The binder covers a patch on a PTS EIIA type-2 domain-containing protein from Bacillaceae, where helices, loops and a bit of strand present a mix of hydrophobic and polar side chains. All structures here are modeled, and every effect on binding is an estimate that no experiment has tested.

Target sequence: MSSSLKLKGVREMSNALLDRDLILLNQTCQTVEEVLETIAAPMQAKQFAKETYADGLKEREQTFATGIPTEPFGVAIPHTDASYVLESKIGLLTLKEPVSFGVMGSENDQIDVKVVLLLGLADGSAHLKALQTIVERIQDAHFVKKLASVQEKDEALALLDASITKQLEGE

Starting binder, a 65-residue minibinder: DKINNKYFVLLMLTSDVYYDAGKLDDKIAKELIDEAKEYYKKGVLTEESAEKVIEHTILLAKLQQ

The binder lays its first helix across this patch. Each mutant is built on the current lead, initially the starting design, and compared with it. Swaps are always in the binder, and the residues they touch are the target's.

The first mutant combines V17E and D20S in helix 1. V17 packs against G124 and L131, while D20 forms a salt bridge with R60, rests on T80 and D81, and shares a backbone hydrogen bond with A82. The pair is predicted to impair binding severely. E17 only grazes G124, and S20 hardly reaches R60 and D81. Putting charge on a hydrophobic spot and removing a salt bridge could each be costly.

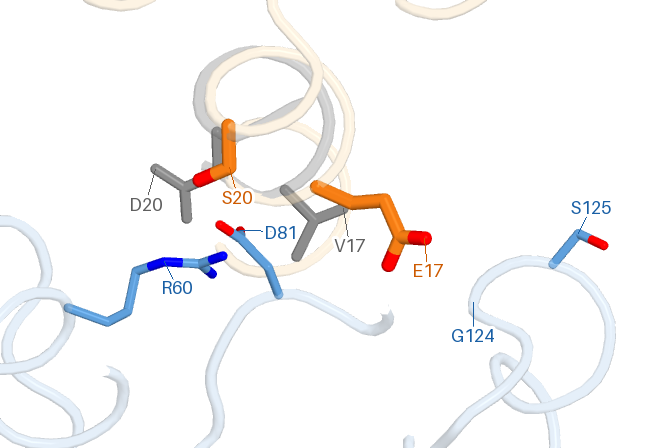
V17E and D20S near target R60, D81, G124 and S125, with the old binder laid onto the new pose; old side chains are gray, new ones orange and target residues blue. Each close-up shows one of several predicted models, with close polar atoms joined by dashes; only those that persist from model to model count as bonds in the text.

A21L enlarges a helix 1 alanine that just brushes A82 and D123. The mutant underperforms badly in silico. Leucine packs against A82, D123 and G124, but elsewhere the binder loses contacts with L128 and L131 and its salt bridge to D123. The extra bulk probably keeps the helix from seating properly.

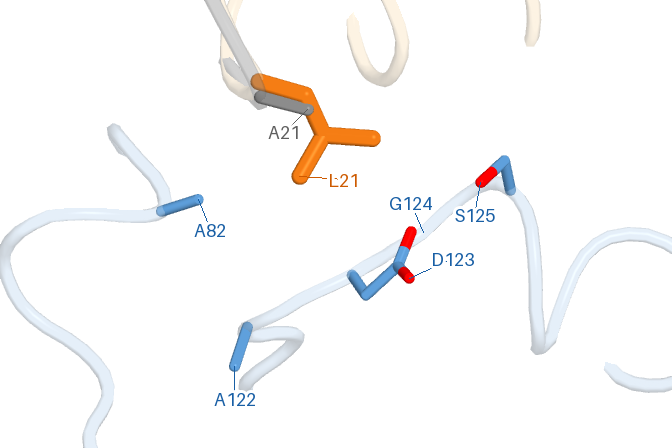
A21L beside target A82, D123 and G124.

Next come K6R and K23E. K6, in helix 1, lies against E136 and Q139; K23, in the following loop, makes the salt bridge to D123 and a hydrogen bond to S125. By the model, this mutant is much less likely to bind. R6 keeps its neighbors and adds a salt bridge to E136, while E23 retains S125 but puts negative charge beside D123. That repulsion is a plausible cause, though the swaps are not separated.

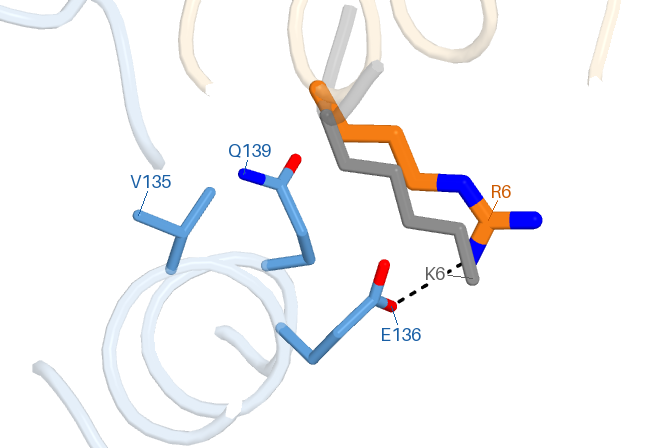
K6R with target V135, E136 and Q139.

Y19W replaces a helix 1 tyrosine in faint contact with R60. Predicted binding is essentially unchanged. Tryptophan does settle against R60, so an added contact need not bring a gain.

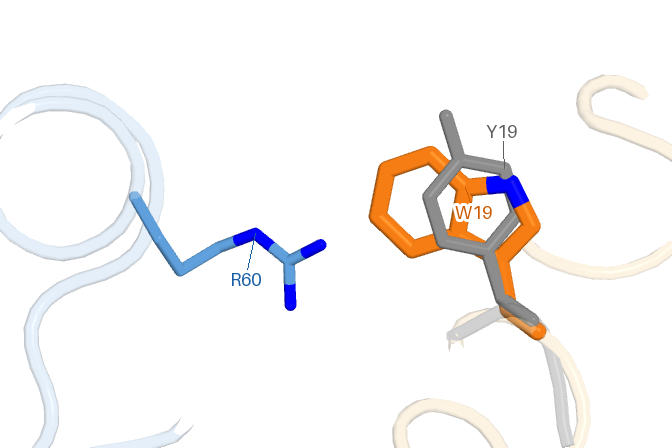
Y19W next to target R60.

L13Q alters the middle of helix 1, where leucine nestles among I77, H79, L119 and L131. The swap is predicted to destabilize the complex greatly. The model finds no reliable placement for the binder, likely because this largely hydrophobic pocket offers an amide few hydrogen-bond partners.

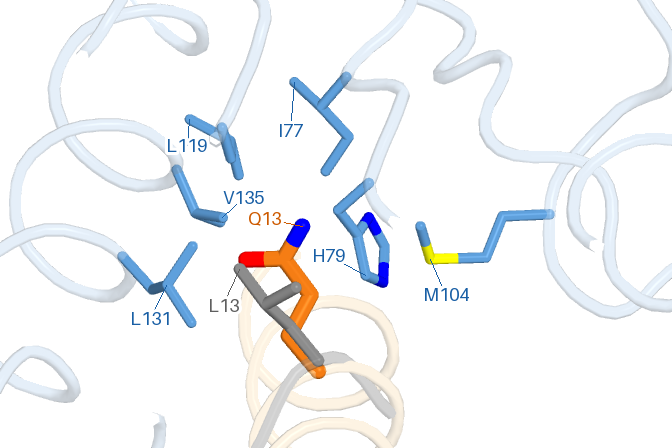
L13Q among target I77, H79, L119 and L131.

Y19W returns with K23S, changing the tyrosine near R60 and the lysine that engages D123 and S125. This mutant falls far behind the current lead in silico. The binder shifts: W19 lies on E59, R60, T63 and F64 and hydrogen-bonds to D81, S23 holds no lasting contact, and binder L13 leaves I77 and L119. Since Y19W alone is neutral, the serine or the combination probably upsets the pose.

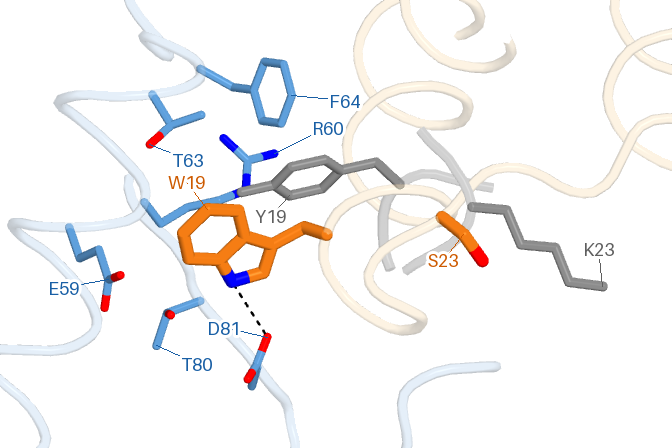
Y19W and K23S, with the old binder laid onto the new pose, and target E59, R60, T63, F64 and D81.

Y18F and K23R change a helix 1 tyrosine resting on S125 and the same loop lysine, partner of D123 and S125. The model rates binding less likely. F18 touches S125 and L128, and R23 keeps the salt bridge but drops the hydrogen bond. Preserving charge evidently does not guarantee an equivalent design.

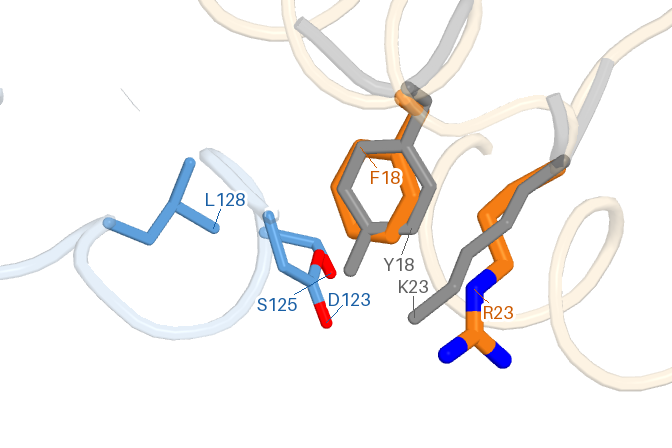
Y18F and K23R with target D123, S125 and L128.

D16N and D20Y remove two helix 1 acids: D16 hydrogen-bonds to H79, and D20 engages R60 and the stretch from T80 to A82. A large loss of binding is predicted. The pose moves, N16 finds R60 and F64, Y20 has no stable partner, and binder V17 comes off G124 and L131. The acids probably help fix the helix in place, though their shares cannot be told apart.

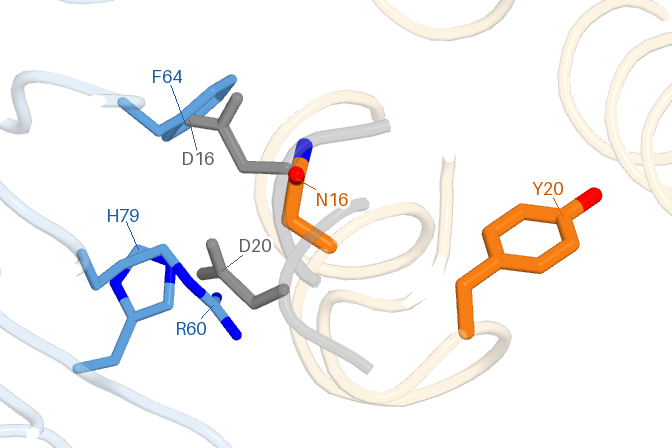
D16N and D20Y near target R60, F64 and H79, with the old binder laid onto the new pose.

N5L replaces an asparagine early in helix 1 that has no consistent target contact. This mutant outperforms the current lead in silico and takes its place. L5 packs on I68 and P69, and binder F8 gains contact with M104. A nonpolar side chain probably suits this hydrophobic loop better than an amide.

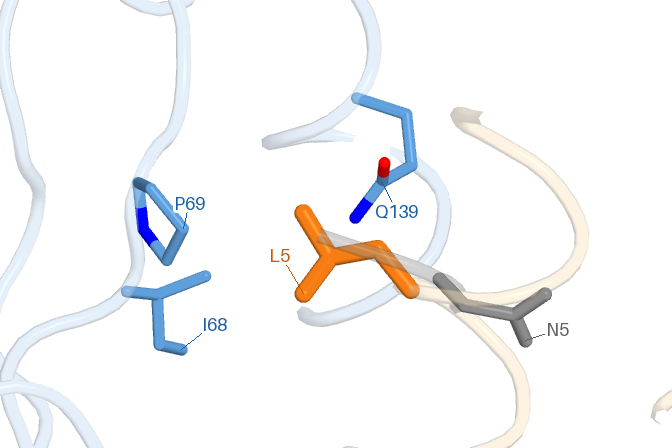
N5L with target I68, P69 and Q139.

L13N puts a short amide in place of the leucine that sits against I77 and L119. The mutant is far less likely to bind, by the model. As with glutamine, no dependable pose emerges, again suggesting that the pocket resists polar groups.

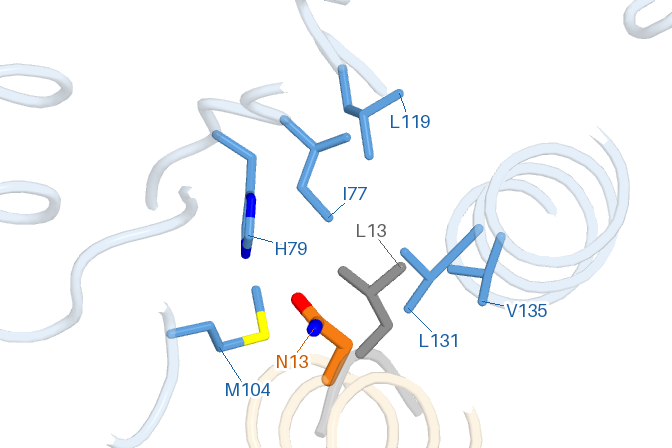
L13N among target I77, H79, L119 and L131.

Y18F now appears alone, at a tyrosine touching S125 and L128 in the current lead. The two designs perform about equally in silico. Phenylalanine keeps both contacts, so the hydroxyl seems dispensable. This points to K23R in the earlier pairing, although the background differs.

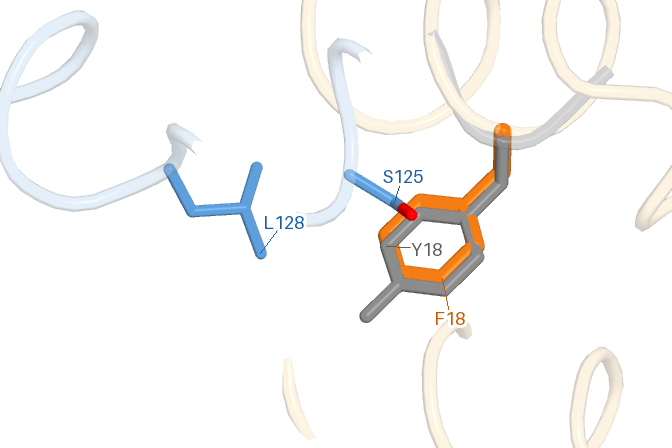
Y18F against target S125 and L128.

K6M and K23L replace two lysines. K6 lies on E136 and Q139, in this lead with a salt bridge to E136, and K23 engages D123 and S125. The pair is predicted to stabilize the complex, and the mutant becomes the current lead, retaining N5L. M6 keeps both packing partners, and L23 only skims S125. Binder L13 and D16 gain packing on H79, and V17 on L128, while the binder gives up some contact elsewhere. Neither salt bridge is essential, then. The helix may seat better, but neither swap can be credited alone.

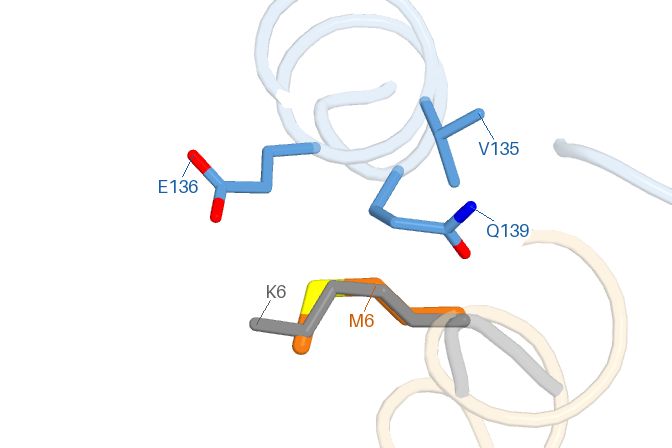
K6M with target V135, E136 and Q139.

Y19Q and L60Q change the tyrosine grazing R60 and a helix 3 leucine that leans on F64. The mutant underperforms by a wide margin in silico. Neither glutamine keeps a regular contact, and binder L13 and D16 lose their packing on H79. Losing the hydrophobic cover over F64 may contribute.

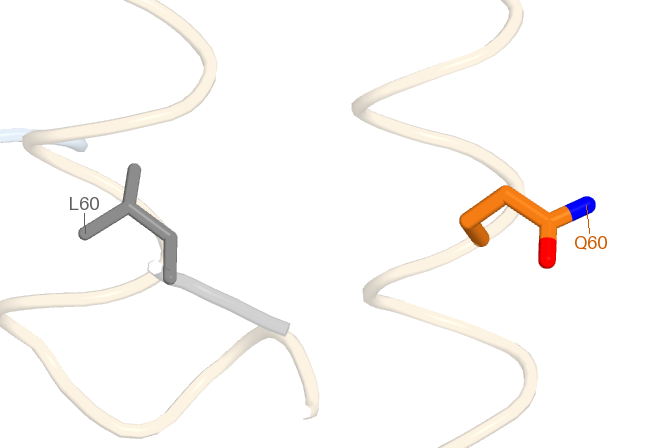
L60Q, with the old binder laid onto the new pose and no target residue close enough to draw.

L5Q exchanges the leucine on I68 and P69 for an amide. The swap is predicted to impair binding. Q5 keeps P69 and hydrogen-bonds to Q139 but loses I68, and the binder's contacts with L128 thin out at positions 17 and 18. As with the original asparagine, polarity seems a poor match here.

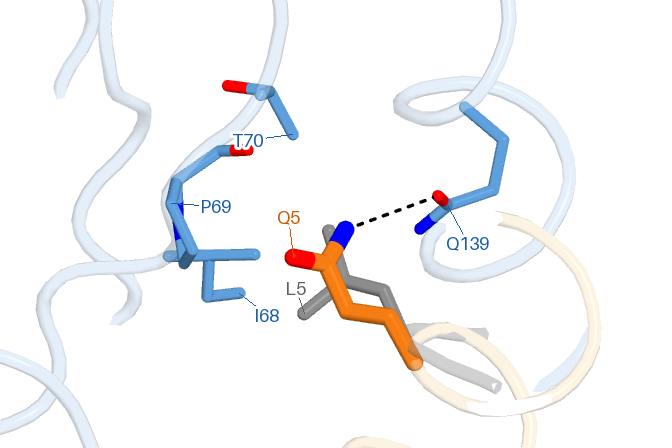
L5Q near target I68, P69 and Q139.

L5A and L10A trim two helix 1 leucines, one on I68 and P69, the other on Q132. The model sees little difference, and the lead stays. A5 scarcely touches Q139, and A10 scarcely touches V135. The contacts do not explain this tolerance; perhaps avoiding an amide at position 5 matters more than leucine's packing.

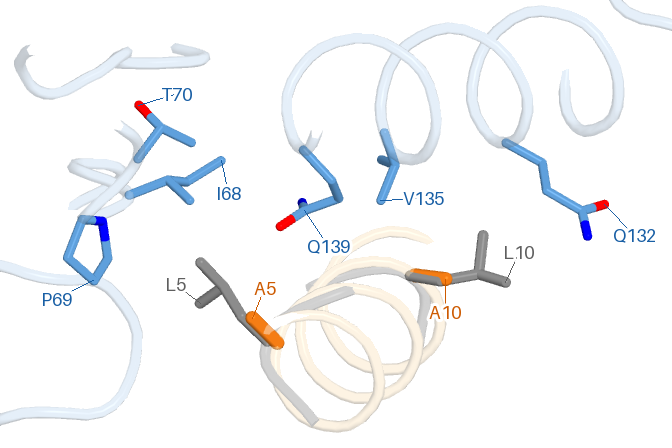
L5A and L10A with target I68, P69, Q132, V135 and Q139.

K2D reverses a charge at the start of helix 1, where lysine has only glancing contact with Q139. Predicted binding holds about level. Aspartate is just as peripheral, which probably explains the indifference.

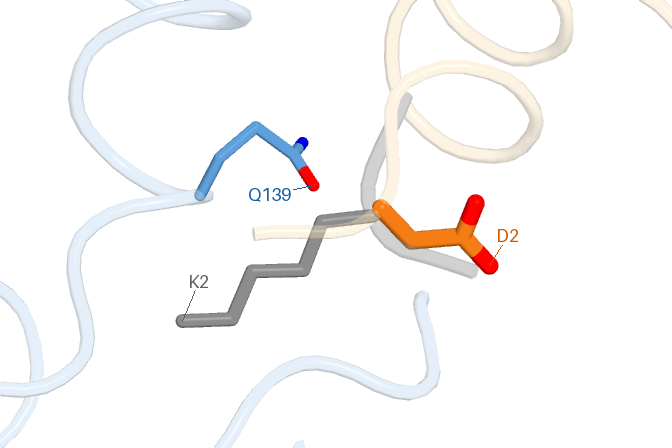
K2D near target Q139.

L13I and L60M change the leucine among I77, H79, L119 and L131 and the one on F64. In silico, this mutant roughly matches the current lead without replacing it. I13 keeps all but L131, and M60 still covers F64. Both sites appear to accept another hydrophobic side chain of similar size.

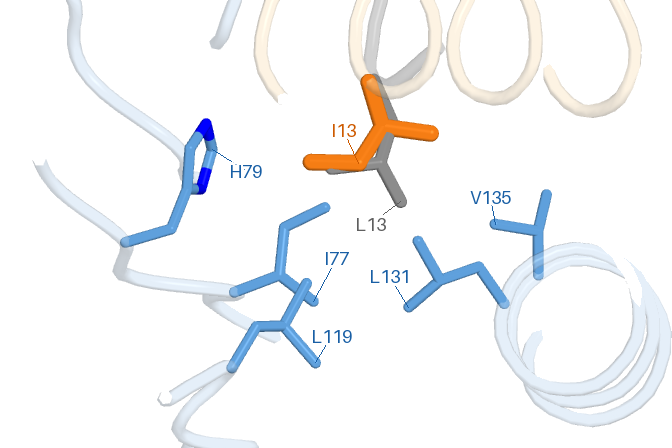
L13I among target I77, H79, L119 and L131.

L5F and Y18F put phenylalanine in place of the leucine on I68 and P69 and the tyrosine on S125 and L128. The pair is predicted to destabilize the complex sharply. Both rings keep those partners, but binder F8 loses M104, D16 its packing on H79, and V17 its contact with L128. Since Y18F alone was neutral in an earlier lead, bulk at position 5 is the likelier cause.

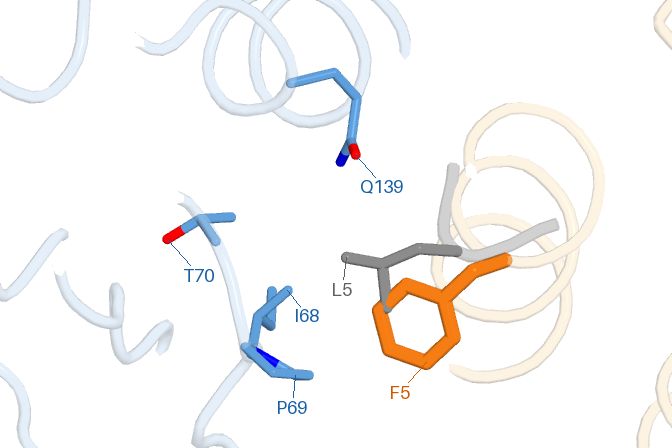
L5F with target I68, P69, T70 and Q139.

The best design overall carries N5L, K6M and K23L. It far outperforms the starting binder in silico, and its interface is modeled with confidence.

Final sequence: DKINLMYFVLLMLTSDVYYDAGLLDDKIAKELIDEAKEYYKKGVLTEESAEKVIEHTILLAKLQQ

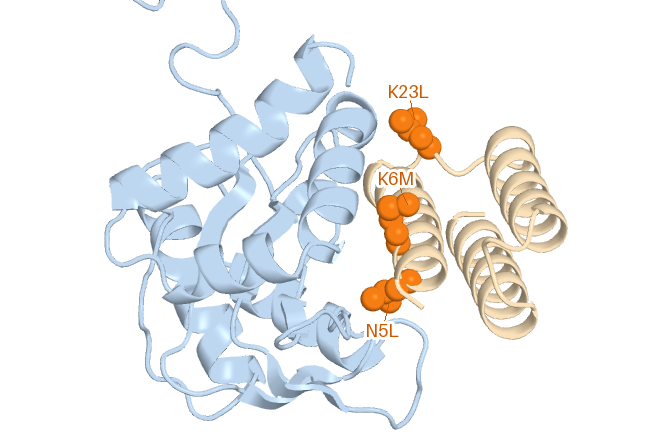
The final complex, with the target pale blue, the binder pale orange and the side chains that differ from the start as orange spheres.

For this target, the predictions favor a helix anchored by leucine or isoleucine at binder position 13, facing target I77, H79 and L119. Binder F8, V9 and M12 cover target M104, and V17 meets target G124 and L128. Beside this hydrophobic stripe, the predictions favor keeping binder D16 and D20, which pair with target R60, with D16 also hydrogen-bonding to H79. Helix 3 adds cover over target F64, where leucine or methionine serves at position 60.

Position 5 does best with a modest nonpolar side chain, position 18 accepts tyrosine or phenylalanine, and position 21 does better small. Methionine at 6 and leucine at 23 are favored as a pair. The changes to avoid, by the model, are amides at 5 or 13, extra bulk at 21 and probably at 5, and, on the evidence of paired swaps only, acids at 17 or 23, loss of the aspartate at 20, and a polar residue at 60.